Designing a nanobody against a DUF952 protein

The target is a DUF952 domain-containing protein from Alphaproteobacteria, possibly a single domain of it. Its site is mostly loops, with short helical stretches.

Target sequence: MTAVFKILSLDDWADARRAGVVAPAPIDVKDGCIHLSAEDQVLETARLHFAGRDDLVAVEFAAEDFGDALKWEASRGGALFPHLYAPLPASKAIRARRLSRRISGRYELGEVVS

Starting nanobody: QVQLQESGGGLVQAGGSLRLSCAASGTIFGINLMGWYRQAPGKEREFVATIMKGQGADYADSVKGRFTISRDNAKNTVYLQMNSLKPEDTAVYYCAVWALVDADTLTVKSYWGQGTQVTVSS

Here is the predicted structure of the unmutated complex.
């Protein structure tokens, strides 16, 4: 099983559970795909793009659940990132973990919140 | 603001077909995800189908093989082709869109239609 993650606010994750689908982020709207992170990318993604937020969760999914709709594509810096070209069902979430900030401001994966 | 205009509901005999349409209008800077939900009397709203801008789609198990979701990106319109209809498909069908509505703040919001009645008689 290959883990991939979507970073959301707590409110957006609650909305996703009610709607049955994760709402696309603005970048997902612009690029026409759902941007996800590999396990070794998720904390840097939080640091680079969500800095200062205390209301975040990382929602885990299995890459294998999406078949050919999940593509590993080069992004800024040349590293491969998982892009999903299909809707992201909330029901496929394995778990959601709080992204906790250390005193230094760096993120770490925290407690399971759903 | 985003307005949704649904159409295509009605009364149909079991085994028949209907095509629902939903057009989104207003201040919209992009729509990646559109979909259909339904609610039968006395039941919770349930997911039917969603579709991405690039046409990737997801369906509830109960409708796979019978319903087809599609979208016309130029018209910001989503469709639901419903074939082989069963009395169990009787419900109010709601269109949903997730739209980027503020280019400066990069805000995505969900919008829901008023619903269109589908009634499938035995």
């Amino acid at each position: 099983m290959t883990a991939v993650f979507k970073i959301l606010s707590l409110d957006d994750w609650a909305d996703a559970r009610r709607a049955g689908v994760v709402a696309p982020a603005p970048i997902d709207v612009k690029d026409g795909c759902i941007h996800l992170s590999a396990e070794d990318q998720v904390l840097e993604t939080a640091r680079l793009h969500f800095a200062g937020r205390d209301d975040l969760v990382a929602v885990e999914f299995a890459a294998e659940d999406f078949g050919d709709a999940l593509k590993w594509e080069a992004s800024r810096g040349g590293a491969l990132f998982p892009h999903l070209y299909a809707p992201l069902p909330a029901s496929k979430a394995i778990r959601a973990r709080r992204l906790s900030r250390r005193i230094s401001g760096r993120y770490e994966l925290g407690e399971v919140v759903s | 603001q985003v307005q949704l205009q649904e159409s295509g509901g009605g009364l149909v005999q079991a085994g028949g077909s209907l095509r629902l349409s939903c057009a989104a209008s207003g201040t919209i800077f992009g729509i990646n995800l559109m979909g259909w939900y339904r609610q039968a009397p006395g039941k919770e709203r349930e997911f039917v189908a969603t579709i991405m801008k690039g046409q990737g789609a997801d369906y509830a198990d109960s409708v796979k093989g019978r319903f087809t979701i599609s979208r016309d990106n130029a018209k910001n319109t989503v469709y639901l082709q419903m074939n082989s209809l069963k009395p169990e498909d009787t419900a109010v069908y709601y269109c949903a869109v997730w739209a980027l509505v503020d280019a400066d703040t990069l805000t995505v919001k969900s919008y829901w239609g008023q619903g269109t009645q589908v009634t499938v008689s035995s």

The site spans target residues A19 to I34 and L84 to P89. Both chains are numbered sequentially, without an antibody scheme, and substitutions are always in the nanobody. Every structure and outcome here is a computer prediction, untested by experiment. Each mutant is built on and compared with the baseline, the best design so far.

Mutant 1. With G to P at position 30, M to L at 52 and L to I at 100, the modelled interaction gets much weaker. No reliable pose emerges. Binder M52 in CDR2 normally lies against target C33, I34, A86 and P87, a surface that shorter, branched leucine may fit poorly, though any of the substitutions could be responsible.

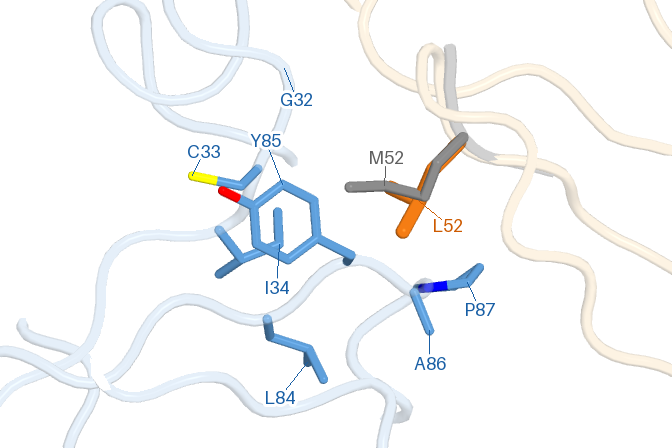
M to L at 52, overlaid on the baseline pose near target C33, I34 and P87, with the old side chain gray, the new one orange and target residues blue. These views use one predicted model apiece and draw its polar contacts as dashes; a bond that most other predictions lack is treated as absent in the text.

Mutant 2. With N to L at position 32 and A to L at 103, the modelled interaction gets stronger. In CDR1, leucine 32 gives up a hydrogen bond to the backbone of target D28 but packs against that residue, keeping target P24, V29 and G32. Nonpolar packing plausibly suits this spot, although position 103, which has no steady contact, may also contribute. This becomes the baseline.

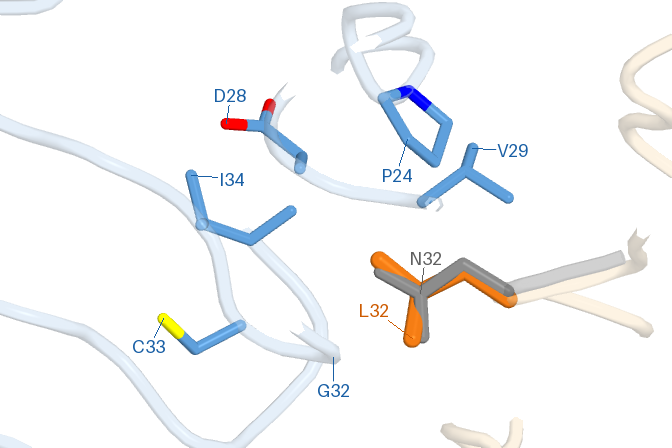
N to L at 32, beside target P24, D28, V29 and G32.

Mutant 3. Changing L to Y at position 32, L to I at 33 and L to I at 106 makes the modelled interaction much weaker. The binding mode becomes uncertain. Tyrosine may crowd position 32, while isoleucine's branch near the backbone could disturb the packing of binder 33 on target V21, P24 and P87, or of binder 106 on target P26.

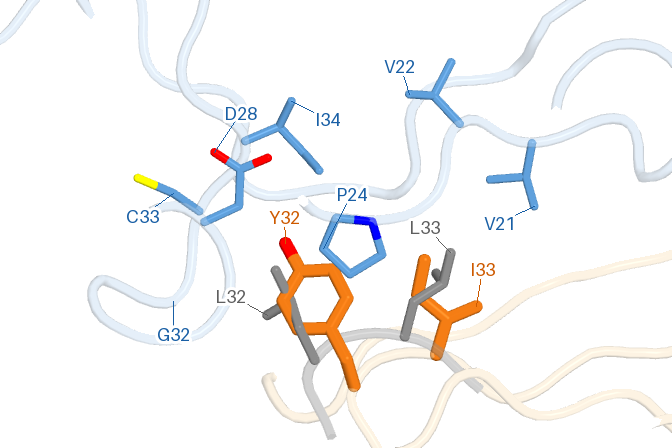
L to Y at 32 and L to I at 33, near target V21, P24 and D28.

Mutant 4. After T to R at position 50, D to S at 58 and L to I at 106, the modelled interaction is far weaker. The complex cannot be placed with confidence. Binder T50 and D58 both rest on target P87 in the baseline, and a long, charged arginine may be awkward against that ring.

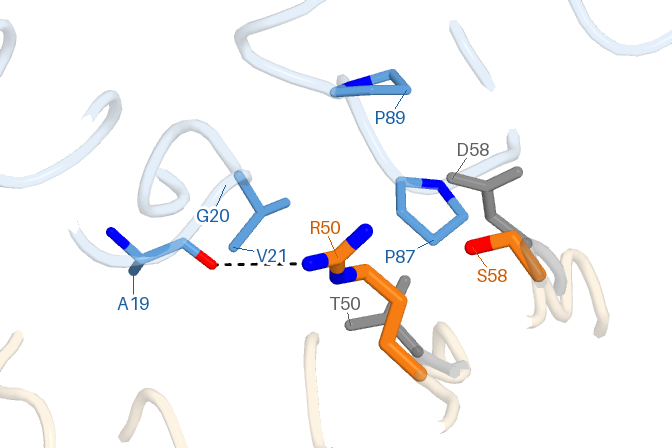
T to R at 50 and D to S at 58, near target P87 and P89.

Mutant 5. Changing I to R at position 51, L to E at 106 and K to L at 109 makes the modelled interaction stronger. Glutamate 106 in CDR3 still packs on target P26 and adds a salt bridge to target K30, the likeliest source of the gain. Position 51 only grazes the target, and 109 has no steady contact. Binder L100 also gains target K30, and binder L32 takes over target C33 from M52. All three substitutions enter the baseline.

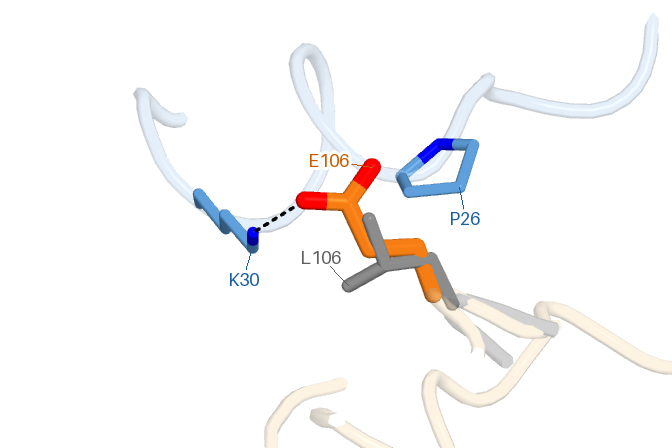
L to E at 106, with target P26 and K30.

Mutant 6. With L to Y at position 33 and T to W at 50, the modelled interaction weakens sharply. Tyrosine trades target V21 for I34, while tryptophan stays on target P87. Binder Y37 loses its packing on target A19, and binder M52 loses target I34, suggesting that the large rings displace their neighbours.

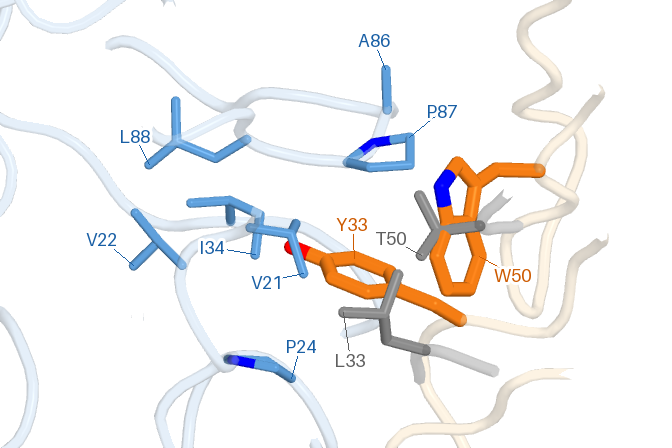
L to Y at 33 and T to W at 50, near target V21, I34 and P87.

Mutant 7. Substituting T to M at position 50, G to L at 56 and L to Y at 103 leaves the modelled interaction much weaker. Methionine keeps target P87 and tyrosine packs on target K30. Leucine 56 reaches target A69, whereas glycine skimmed target Y85 to P87, and binder L32 loses target C33. The added bulk may shift the fit despite the new contacts.

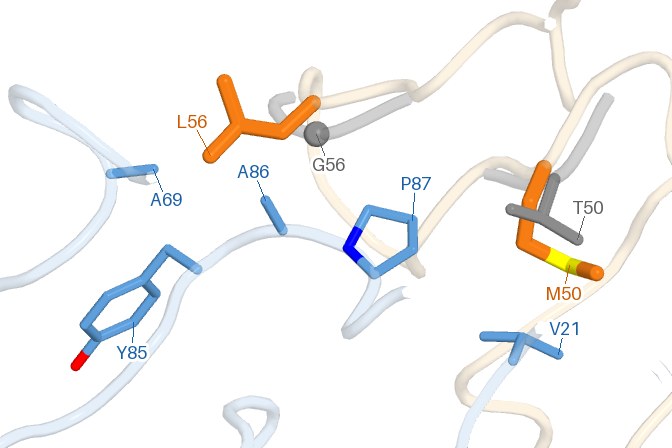
G to L at 56 and T to M at 50, with target A69, A86 and P87.

Mutant 8. Given L to I at position 100 and E to W at 106, the modelled interaction gets far weaker. No dependable pose remains. Tryptophan cannot form the salt bridge to target K30, and isoleucine may not reproduce leucine's packing on target V29 and K30.

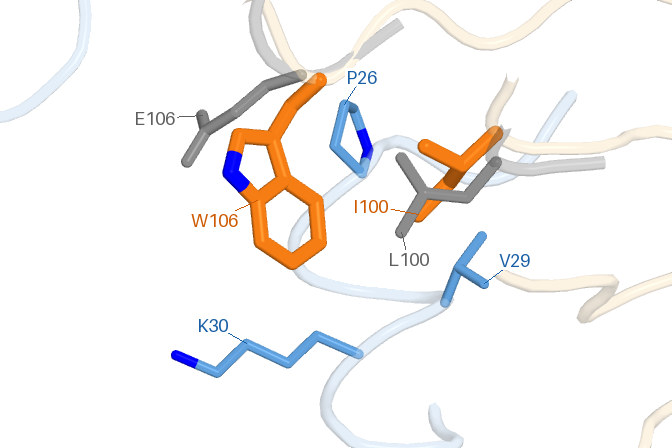
E to W at 106 and L to I at 100, near target P26, V29 and K30.

Mutant 9. With L to V at position 32, L to V at 103 and V to L at 108, the modelled interaction is much weaker. Its geometry is unresolved. Valine may be too short to span target P24 to C33 as binder L32 does, and leucine 108 may crowd target P26.

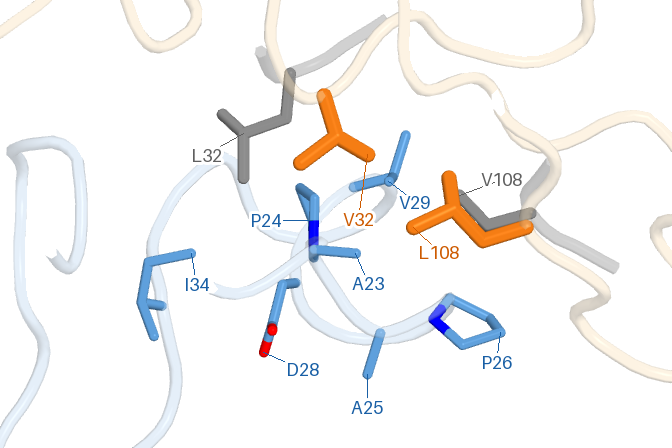
L to V at 32 and V to L at 108, overlaid on the baseline pose near target P24, P26 and V29.

Mutant 10. Changing L to F at position 32 and D to E at 58 greatly weakens the modelled interaction. Phenylalanine keeps leucine's partners and adds target I34, while glutamate adds target P89 and a salt bridge to target K92. However, binder L33 loses target V21 and binder M52 loses target I34. The established packing may be worth more than these additions.

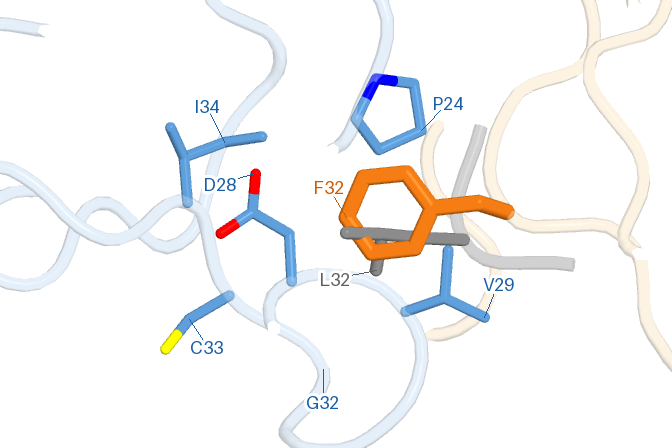
L to F at 32, among target P24, V29, C33 and I34.

Mutant 11. After G to K at position 30 and V to G at 108, the modelled interaction becomes far weaker. The nanobody has no trustworthy placement. Glycine removes the side chain resting on target P26, and lysine adds bulk and charge where the binder only brushes target V29.

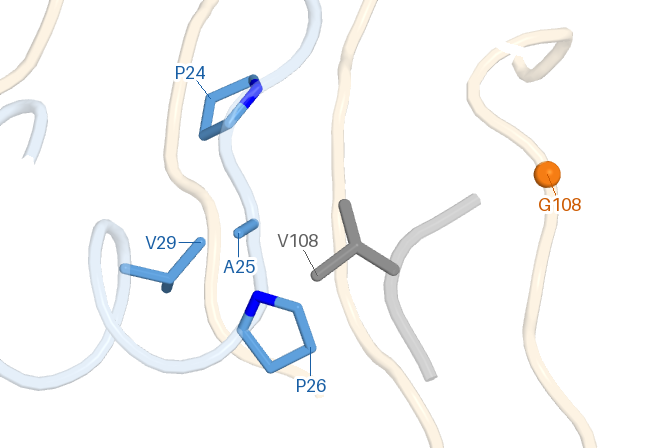
V to G at 108, overlaid on the baseline pose near target P26.

Mutant 12. The substitutions G to F at position 30, G to Q at 56 and V to L at 108 make the modelled interaction much weaker. The pose is unreliable. Both binder glycines lie at the margin, by target V29 and target Y85 to P87 respectively, where large side chains may not fit. Leucine 108 again alters the contact with target P26.

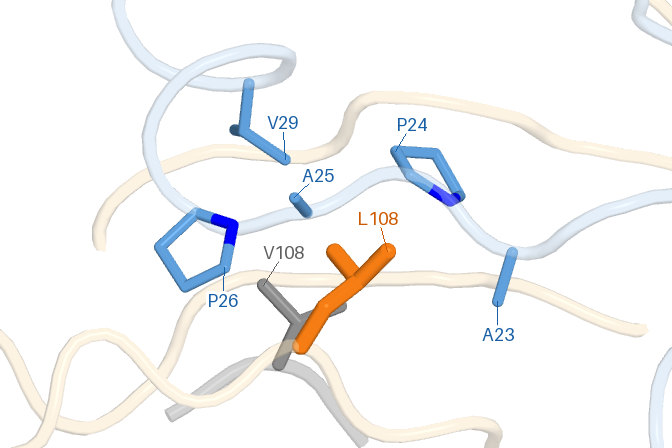
V to L at 108, overlaid on the baseline pose near target P24 and P26.

Mutant 13. With A to S at position 57, W to F at 98 and V to Y at 108, the modelled interaction weakens greatly. No convincing complex forms. Binder W98 in CDR3 covers target V21, A23 and P24, which a smaller ring may do less well, and tyrosine may be oversized beside target P26.

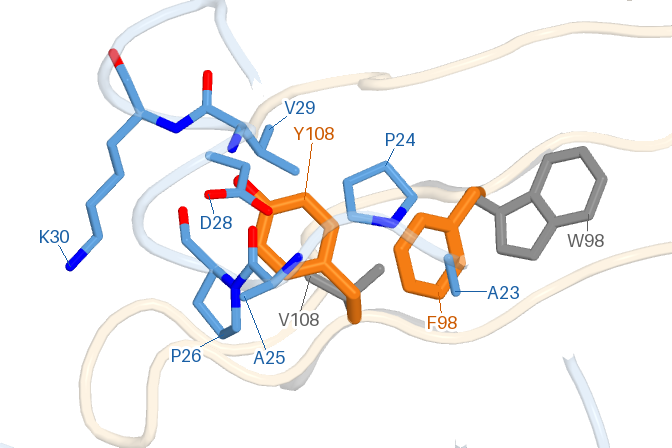
W to F at 98 and V to Y at 108, overlaid on the baseline pose near target A23, P24 and P26.

Mutant 14. With F to Y at position 29, R to I at 51 and G to A at 56, the modelled interaction becomes stronger. Alanine turns a glancing contact into packing on target A86, so a methyl group may be enough where leucine and glutamine are too large. Position 29 has no steady contact and the restored isoleucine only grazes target P87, but indirect effects remain possible. This is the new baseline.

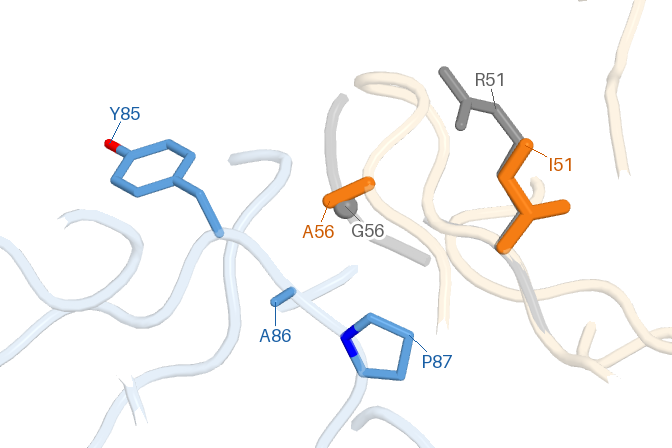
G to A at 56 and R to I at 51, near target Y85, A86 and P87.

Mutant 15. Changing L to F at position 32, T to S at 50 and L to I at 100 leaves the modelled interaction far weaker. The pose is uncertain. Serine lacks a methyl group that may help packing on target P87, and the other substitutions reshape both leucines touching target V29.

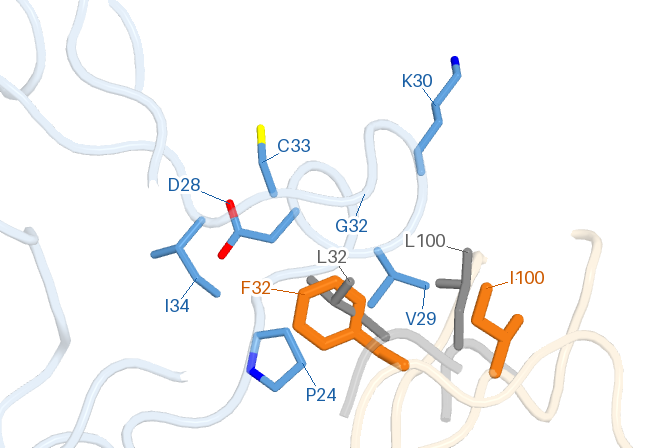
L to F at 32 and L to I at 100, around target V29 and K30.

Mutant 16. After L to V at position 33, W to L at 98 and L to N at 100, the modelled interaction is much weaker. No firm placement is found. Smaller side chains at 33 and 98 probably uncover target V21 and P24, while polar asparagine seems a poor partner for target V29.

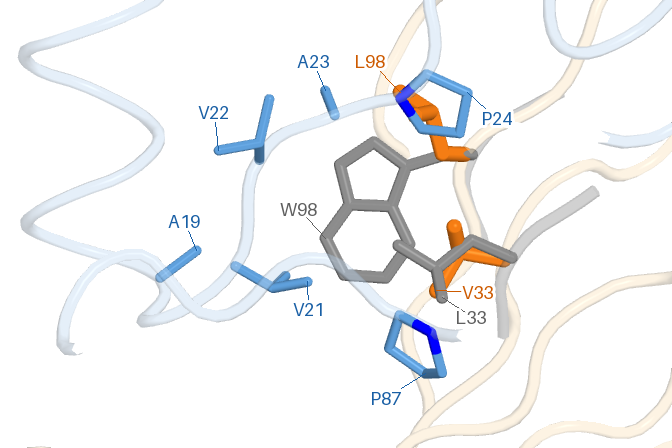
W to L at 98 and L to V at 33, overlaid on the baseline pose near target V21 and P24.

Mutant 17. With L to V at position 32 and L to I at 100, the modelled interaction gets far weaker. The binding mode is again unresolved. Both replacements stay hydrophobic but branch closer to the backbone, which suggests that shape matters around target V29.

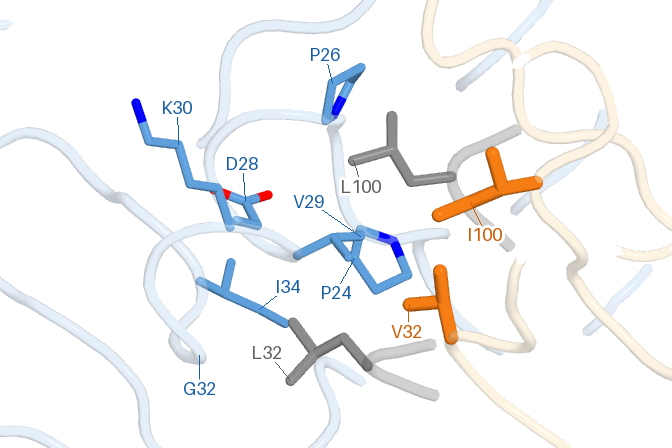
L to V at 32 and L to I at 100, near target D28, V29 and K30.

Mutant 18. Substituting G to W at position 30 and M to K at 52 makes the modelled interaction much weaker. No credible pose results. Lysine would bring a charge to methionine's largely nonpolar seat on target I34, Y85, A86 and P87, and tryptophan may strain CDR1.

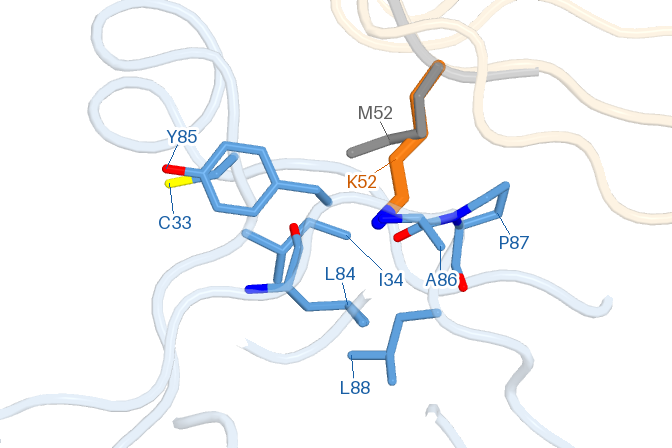
M to K at 52, overlaid on the baseline pose near target I34, Y85 and P87.

Mutant 19. Given L to I at position 32, L to P at 103 and V to L at 108, the modelled interaction weakens sharply. The pose cannot be trusted. Isoleucine may fit poorly between target P24 and V29, proline may distort CDR3, and leucine may crowd target P26.

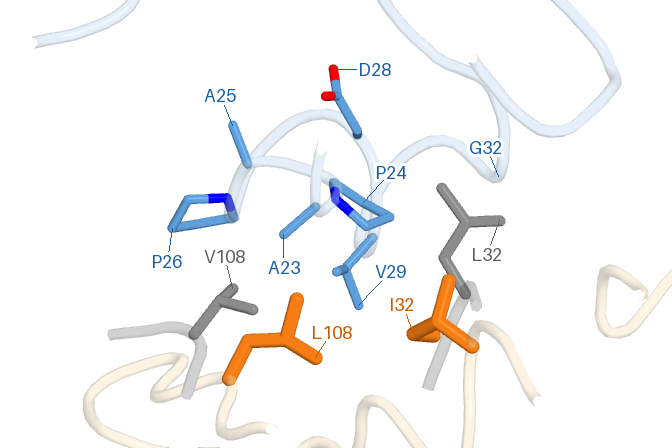
L to I at 32 and V to L at 108, near target P24, P26 and V29.

The best design is mutant 14, with a confidently predicted interface and a far stronger modelled interaction than the starting nanobody. It differs from the start by Y29, L32, A56, L103, E106 and L109.

Final sequence: QVQLQESGGGLVQAGGSLRLSCAASGTIYGILLMGWYRQAPGKEREFVATIMKGQAADYADSVKGRFTISRDNAKNTVYLQMNSLKPEDTAVYYCAVWALVDLDTETVLSYWGQGTQVTVSS

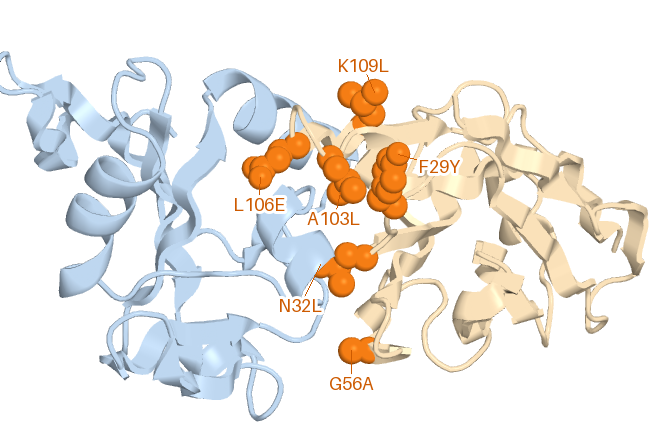
The final complex, with the target pale blue, the nanobody pale orange and side chains that differ from the start as orange spheres.

The predictions favor closely fitted nonpolar side chains on this proline-rich site. Binder L32 and L100 flank target V29, L33 and W98 cover target V21 and P24, and V108 rests on target P26. Binder T50, M52 and D58 gather around target P87, with a small alanine at 56 against target A86. The favored polar contacts are binder E106 pairing with target K30 and framework Y37 hydrogen bonding to the backbone of target A19.

The predictions disfavor aromatic or beta-branched replacements for leucines 32 and 33, replacing L100 or G30, shrinking W98, resizing V108, and adding bulk at 50 or anything as large as leucine at 56. Because every mutant combines substitutions, these preferences are inferences, but together they favor preserving the existing packing over reaching for extra contacts.